Side-chain substitutions in a minibinder against UPF0251 protein DCP02_04320

The surface that this binder covered on its target, the UPF0251 protein DCP02_04320 from Actinomycetota, was built from helices and neighbouring loops, with hydrophobic side chains lying alongside charged and polar ones. No experiments were involved: every structure and every effect on binding described here is a computational prediction.

Target sequence: MVKPRKKRNVLYPPWMHYFKPHGHRPFEPGDEVILTIDEYESIRLADHENMKQEEASKKMNISRPTFTRLVSGARKKIADAMVNGKTIKIEGGSYVFLRNRLVCMSCGNIWDIGGRKKVEYSCPACNSHNIDDIGRRFGRGRPRGRGHGRNPGMPGR

Starting binder, 76 residues: STYRIEGTDLELTPEQLGAAVAASLGGNEENALDNLRRQAESDDDDSPFKGFSEEQLRAAAKAGWELFQRNFRRYS

Co-folded model of the target and the binder:
């Protein structure tokens, strides 16, 4: 049950690597809760999109019982982080991105491509080659920004 | 263990509290309450809010929203 046999579908990479408690003491080692990327997607489908578990499990290409376990675990982690003032870090898990998001750092244009497609480094709006590849942030095991001057918390446009 | 909501006798499991906080991703307390109502009405046997009264749903949504706001919002 902890190791799925196949990768779970995740529609888009998350915009954010972590959520920190606001106005609390500085980050301390061991004060993190790891929400895996497939756990994040289960929460997005169930609790943000308010999707029934049967439909959400099909979107993720997993069984309904597997989805239930995934979202239940994710909810417990969220509760722990909120009650105890812990950072939520989004990383790991068994996943494949169905789509990827790209951001032009020159003009701010945002577009998506198939998650497995090779990134073309030309903005369709302005032809700049200064492109931030959102999905790549999660392919390296640790979240970190790659461009200069971009806003890490930039919401989906 | 469970989380007692201040000023009530309602106790939430970690899963229930986590779901109430996650419902706040819809942007306001009223949307969070609507999300919990839909979960309580779901035919999914594993819905965390099955059997909750309207008063209990309101208390849970308020608690989740307040925790969400406290941890992720700037304030004056």
């Amino acid at each position: 049950m902890v190791k799925p046999r196949k990768k779970r579908n995740v529609l888009y990479p998350p915009w954010m690597h972590y959520f920190k408690p606001h106005g609390h003491r500085p980050f301390e080692p061991g004060d993190e809760v790891i929400l895996t990327i497939d756990e994040y997607e289960s929460i997005r489908l169930a609790d943000h999109e308010n999707m029934k578990q049967e439909e959400a499990s099909k979107k993720m290409n997993i069984s309904r019982p597997t989805f239930t376990r995934l979202v239940s675990g994710a909810r417990k982690k969220i509760a722990d982080a909120m009650v105890n003032g812990k950072t939520i870090k989004i990383e790991g898990g068994s996943y494949v991105f169905l789509r990827n998001r790209l951001v032009c750092m020159s003009c701010g244009n945002i577009w998506d491509i198939g998650g497995r497609k090779k990134v073309e480094y030309s903005c369709p709006a302005c032809n700049s080659h200064n492109i931030d590849d959102i999905g790549r942030r999660f392919g390296r095991g640790r979240p970190r920004g790659r461009g200069h001057g971009r806003n890490p918390g930039m919401p989906g446009r | 263990s469970t989380y007692r909501i201040e000023g009530t006798d309602l106790e939430l499991t970690p899963e229930q509290l986590g779901a109430a906080v996650a419902a706040s991703l819809g942007g306001n307390e009223e949307n969070a309450l609507d999300n919990l109502r839909r979960q309580a009405e779901s035919d999914d046997d594993d819905s965390p809010f099955k059997g909750f009264s309207e008063e209990q749903l309101r208390a849970a949504a308020k608690a989740g929203w307040e925790l969400f706001q406290r941890n992720f919002r700037r304030y004056s």

In the starting model, the binder's first helix rested Leu17 on target Ala79 and Val21 on target Ile78 and Met82, while its Glu15 formed a salt bridge with target Arg75. The second helix faced target Asp47 and Asn50, the following loop reached target Gln53 and Arg64, and the third helix met target Phe19, His22 and Met82. Each candidate was made from the best design so far, called the parent, and compared with it.

The first candidate changed binder Gly18 to Ala and Asn35 to Asp. Predicted binding was greatly reduced. In the parent, Gly18 grazed target Arg75, Ile78 and Ala79, and Asn35 lay against target Asn50. The candidate could not be placed reliably on the target, and the pair alone did not reveal which substitution was responsible.

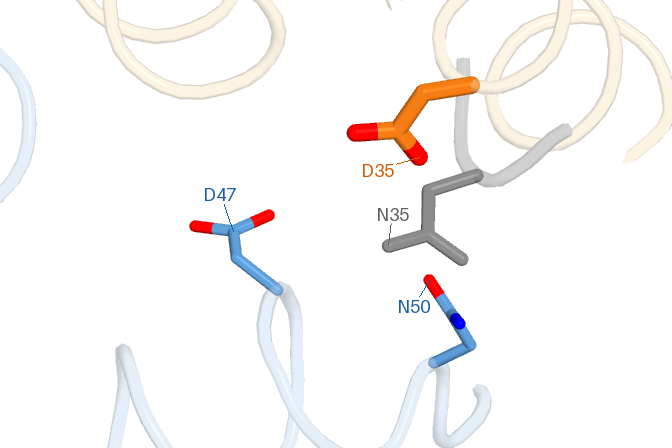
Binder Asn35 to Asp near target Asp47 and Asn50, with the old side chain gray, the new one orange and target residues blue, as in all close-ups. In every panel, a dashed line is a polar contact in that particular model; the discussion ignores those that don't recur across predictions.

With Asn35 to Asp alone, predicted affinity also fell sharply. Again no dependable binding mode emerged, so this second-helix substitution was damaging enough without Ala18. Aspartate is about the size of asparagine but negatively charged, which suggests repulsion from nearby target Asp47.

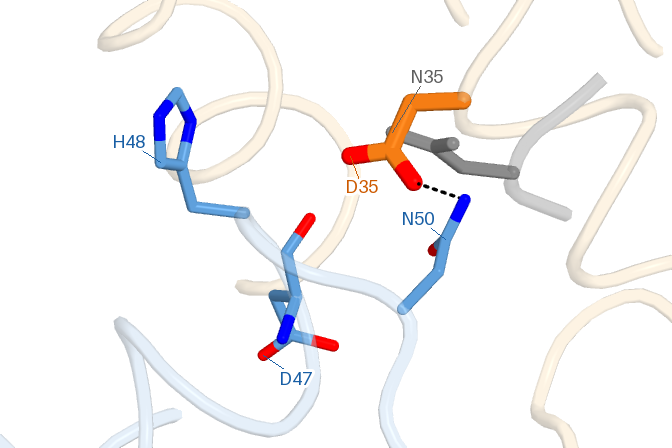
Binder Asn35 to Asp with target Asp47, His48 and Asn50.

Changing Asp44 to His and Asp46 to Tyr in the binder's loop left predicted binding about the same. Asp44 had formed a salt bridge with target Arg64 and a hydrogen bond to the backbone of target Gln53, whereas His44 found no lasting partner. Position 46 traded target Thr68 for packing against Gln53 and Arg64, and binder Phe72 gained contact with target Lys20. Gains may have offset losses, and the parent was kept.

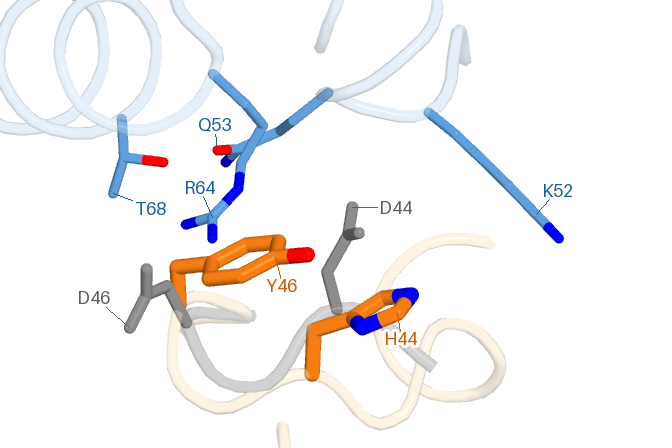
Binder Asp44 to His and Asp46 to Tyr with target Lys52, Gln53, Arg64 and Thr68.

Ala22 to Trp, in the first helix, was expected to give a weaker binder. The alanine had fitted against target Ile43 and Asp47, and with tryptophan the complex could not be modelled with confidence. A large indole ring probably lacked room where a methyl group had sat.

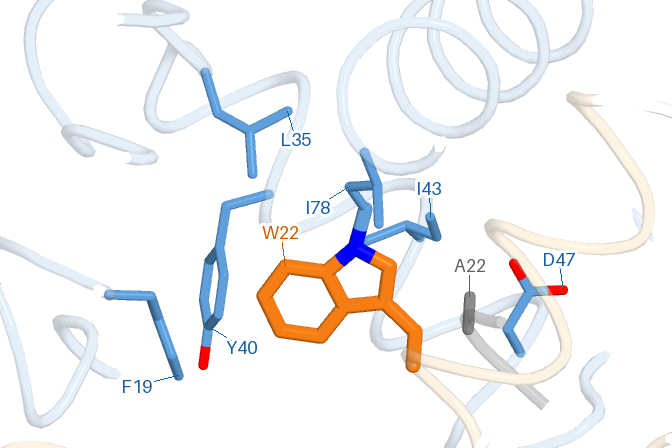
Binder Ala22 to Trp among target residues including Tyr40, Ile43, Asp47 and Ile78.

Gln39 to Lys, in the binder's second helix, improved predicted binding. Glutamine had hydrogen-bonded to target Asp47. Lysine lay against that residue, formed a salt bridge with it, and made hydrogen bonds to target Asn50 and the backbone of target Ala46. Its positive tip seemed well suited to this cluster of oxygen atoms, and the candidate became the parent.

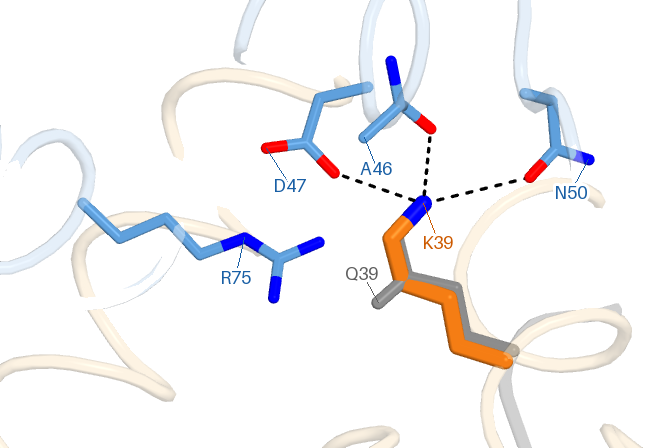
Binder Gln39 to Lys with target Ala46, Asp47, Asn50 and Arg75.

After Phe72 to Met in the binder's third helix, predicted affinity was essentially unchanged. Both side chains nestled against target Phe19 and Met82, suggesting that hydrophobic bulk served here with or without an aromatic ring. Phe72 stayed.

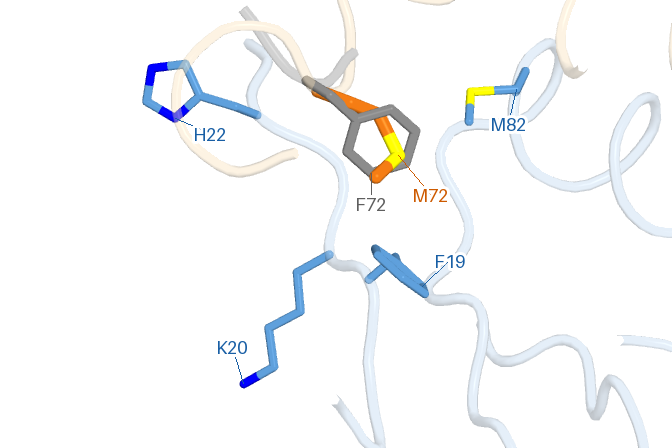
Binder Phe72 to Met with target Phe19, Lys20, His22 and Met82.

A candidate combining Ala23 to Leu with Tyr75 to Glu was expected to be a much weaker binder. Ala23, in the first helix, had only brushed target Asp47, as Tyr75 in the tail had brushed target His22. No trustworthy complex was obtained, so the effect of added bulk could not be separated from that of added charge.

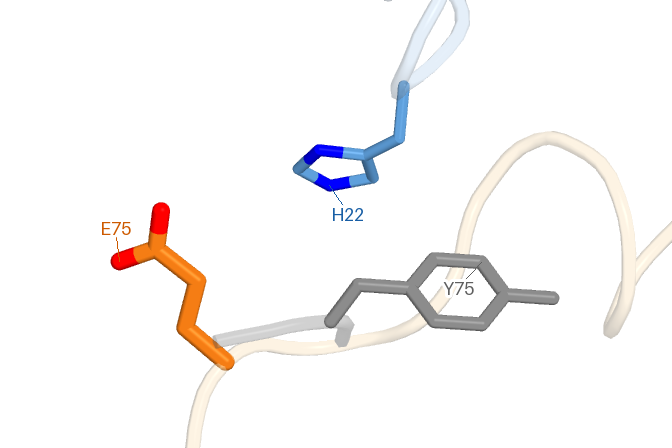
Binder Tyr75 to Glu near target His22, with the candidate superimposed on the parent's pose.

Asp34 to Arg, in the binder's second helix, reduced predicted binding. Neither side chain touched the target consistently, so the contacts did not explain the result.

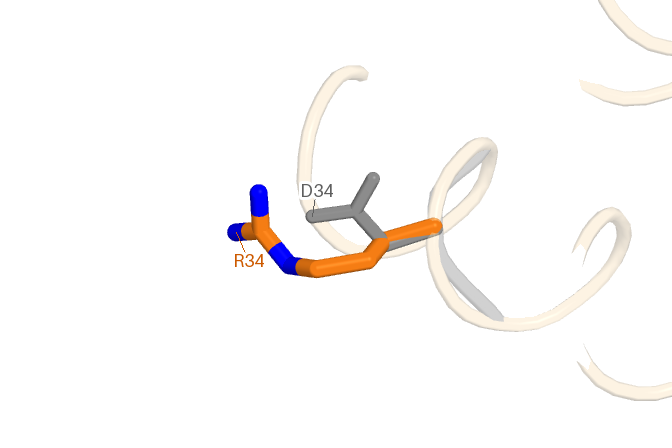
Binder Asp34 to Arg, with the parent superimposed on the candidate's pose and no target residue near enough to draw.

When binder Asp44 was changed to Tyr, the modelled interface deteriorated. Tyrosine leaned on target Arg64 but gave up the salt bridge and the hydrogen bond to the target's Gln53 backbone. Binder Pro48 also lost contact with target Arg75. Packing by the ring apparently did not repay those losses.

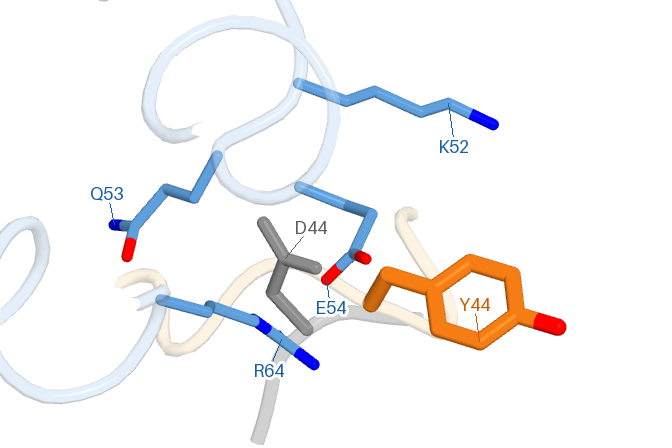
Binder Asp44 to Tyr with target Lys52, Gln53, Glu54 and Arg64.

Pro48 to Trp, in the same loop, was expected to reduce affinity. Tryptophan kept proline's contact with target Arg75 and added target Ser72, but the surrounding interactions shifted. Binder Asp45 engaged target Arg64 and Thr68, binder Asp46 left Thr68 to pair with Arg75, and binder Glu15 lost its packing and salt bridge with Arg75. This rearrangement may have cost more than the new contacts supplied.

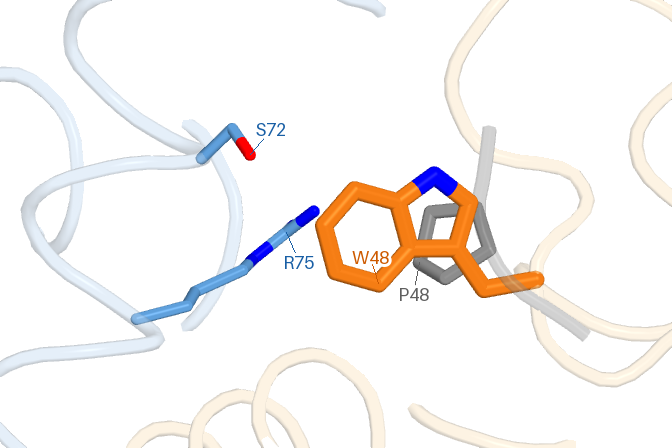
Binder Pro48 to Trp with target Ser72 and Arg75.

With binder Asn35 changed to Lys, predicted affinity rose. In this parent, asparagine had hydrogen-bonded to the backbone of target Asp47. Lysine instead reached the backbone of target His48, stayed against target Asn50, and bonded to Asn50 through its own backbone. Longer reach and a positive charge near Asp47 plausibly helped, consistent with the opposite result for aspartate. Lys35 was carried forward with Lys39.

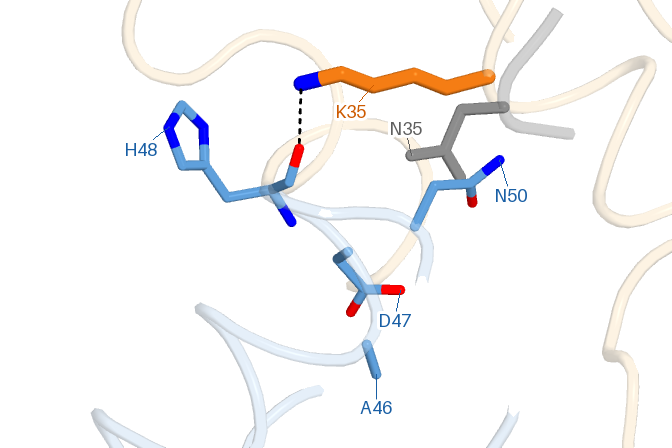
Binder Asn35 to Lys with target Ala46, Asp47, His48 and Asn50.

Pro14 to Lys, at the start of the binder's first helix, greatly reduced predicted binding. Both residues touched target Lys76, so the contacts alone did not account for the drop. Repulsion between the lysines, or loss of proline's rigidity, may have contributed.

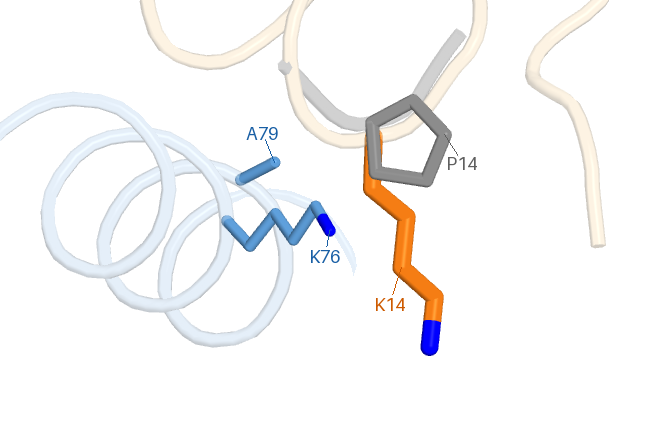
Binder Pro14 to Lys with target Lys76 and Ala79.

The candidate carrying Asp44 to Leu was expected to be a weaker binder. Leucine lost the aspartate's interactions with target Gln53 and Arg64 and formed no stable replacements, while binder Asn71 lost a hydrogen bond to the backbone of target Met82. Leucine branches like aspartate but is nonpolar, pointing to the carboxylate as the useful feature.

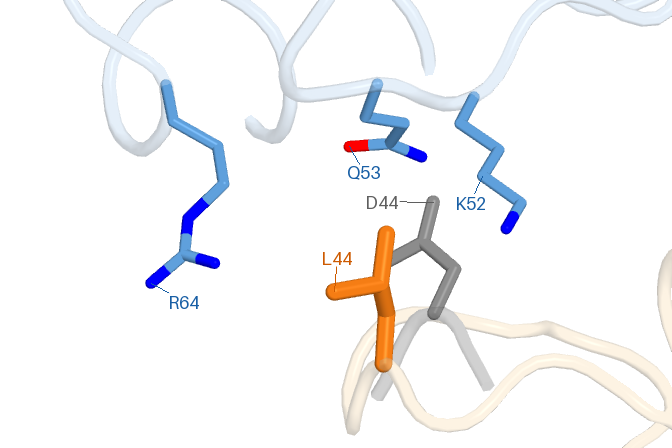
Binder Asp44 to Leu with target Lys52, Gln53 and Arg64.

Changing binder Lys35 to Asp made predicted affinity fall steeply. The contacts with target His48 and Asn50 disappeared, and the new carboxylate sat close to that of target Asp47. This supported the repulsion inferred earlier.

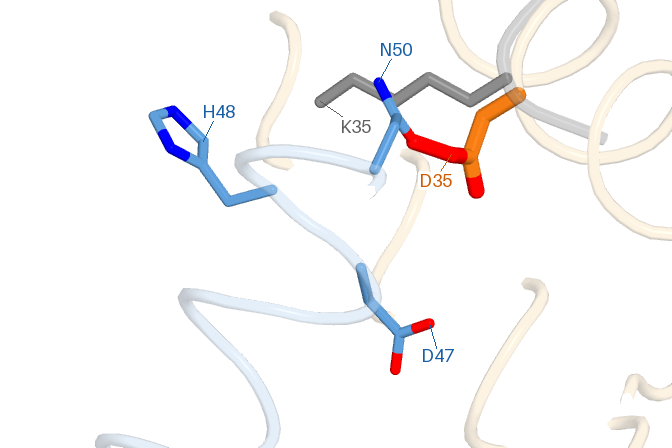
Binder Lys35 to Asp with target Asp47, His48 and Asn50.

Together, binder Asp46 to Ser and Asn71 to Tyr were expected to enhance affinity. In the loop, serine exchanged a salt bridge with target Arg64 and contacts with target Thr68 for hydrogen bonds to target Gln53 and Arg64. In the third helix, tyrosine preserved the main-chain hydrogen bond with target His22 and the packing against target Met82, though not the bond to Met82's backbone. It also spread across target Phe19, Lys20, Pro21 and Lys86, hydrogen-bonding to the backbones of Phe19 and Lys86. A ring tipped with a hydroxyl can suit such a mixed surface, but neither substitution was tested alone. Both passed into the new parent.

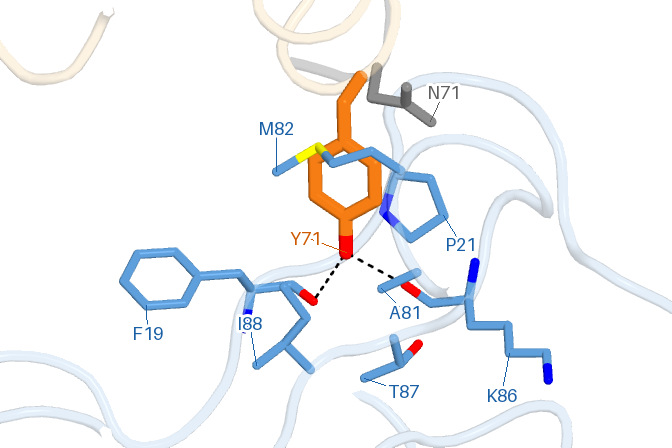
Binder Asn71 to Tyr among target residues including Phe19, Pro21, Met82 and Lys86.

With binder Tyr71 changed to Ile, the modelled interface deteriorated severely. Isoleucine retained only the packing against target Pro21 and Met82, and even the main-chain bond with target His22 was lost. Hydrophobicity alone seemed a poor replacement for tyrosine's reach and hydrogen bonding.

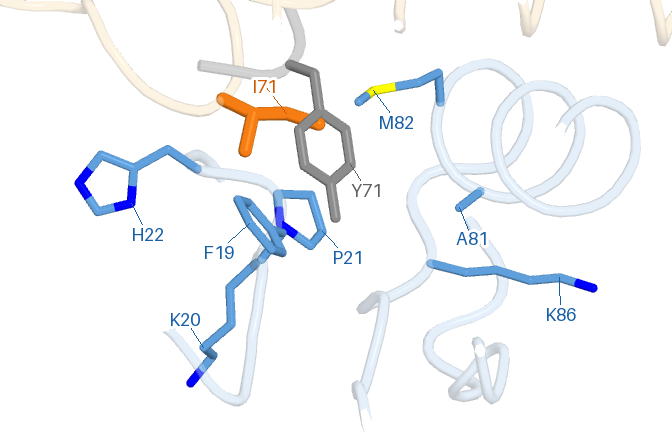
Binder Tyr71 to Ile among target residues including Phe19, Pro21, His22, Met82 and Lys86.

Pairing Leu17 to Phe with Lys35 to Asp was expected to give a far weaker binder. Leu17 had covered target Ala79 and Lys35 had engaged target His48 and Asn50, but the candidate's placement was too uncertain to assign contacts. Because Asp35 had already caused large losses by itself, little could be learned about Phe17.

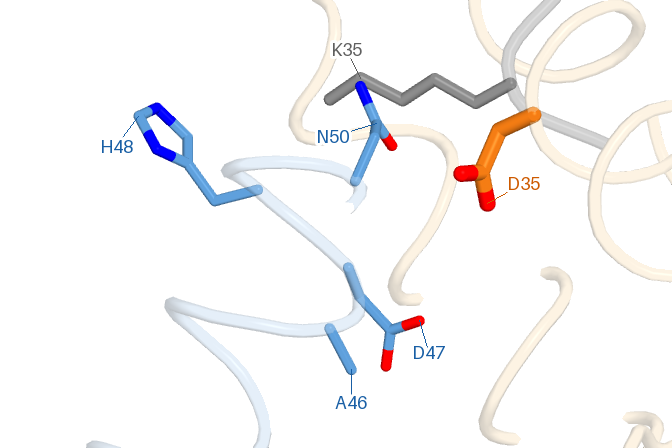
Binder Lys35 to Asp with target Ala46, Asp47, His48 and Asn50.

Binder Leu17 to Val together with Arg73 to Leu left predicted binding roughly unchanged. Valine still rested on target Ala79. In the tail, Leu73 only skimmed target His22, against which Arg73 had lain, but binder Arg74 took up that contact and perhaps compensated. Neither substitution was kept.

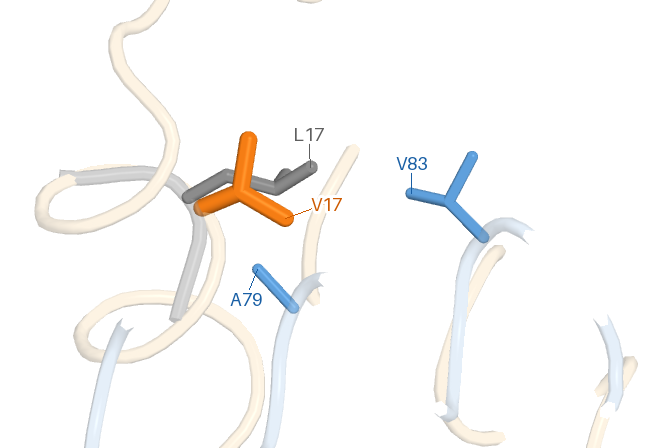
Binder Leu17 to Val with target Ala79 and Val83.

The best design overall carried Asn35 to Lys, Gln39 to Lys, Asp46 to Ser and Asn71 to Tyr. Its predicted binding was greatly improved over the start, and its interface was modelled with confidence.

Final binder: STYRIEGTDLELTPEQLGAAVAASLGGNEENALDKLRRKAESDDDSSPFKGFSEEQLRAAAKAGWELFQRYFRRYS

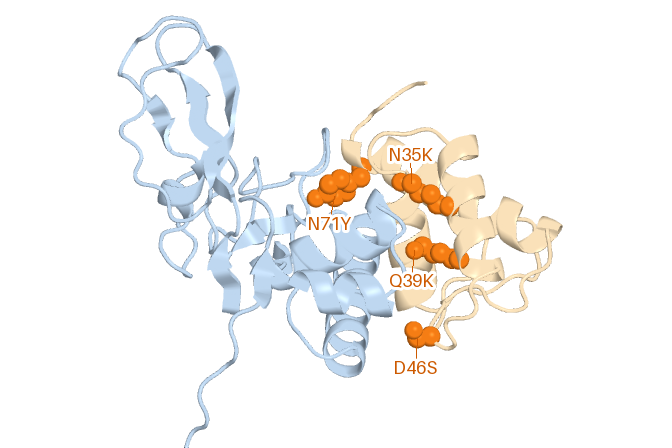
The whole final complex, with the target pale blue, the binder pale orange and the side chains that differ from the start as orange spheres.

Against this target, the predictions favored lysines at binder positions 35 and 39, offering positive charge and hydrogen bonds around target Asp47, His48 and Asn50. They favored aspartate at binder position 44, opposite target Arg64, and tyrosine at 71, spanning target Phe19, Pro21, Met82 and Lys86, in combination with a small hydrogen-bonding serine at 46. Hydrophobic contact seemed more forgiving at binder position 72, where methionine matched phenylalanine, and at 17, where valine was tolerated within a pair. Binder Glu15 and Val21 kept their contacts in the final model but were never varied.

The predictions argued most consistently against aspartate at binder position 35. They also disfavored isoleucine at 71, lysine in place of Pro14, arginine in place of Asp34, tryptophan in place of the compact Ala22 or Pro48, and trading the Asp44 salt bridge for leucine or tyrosine.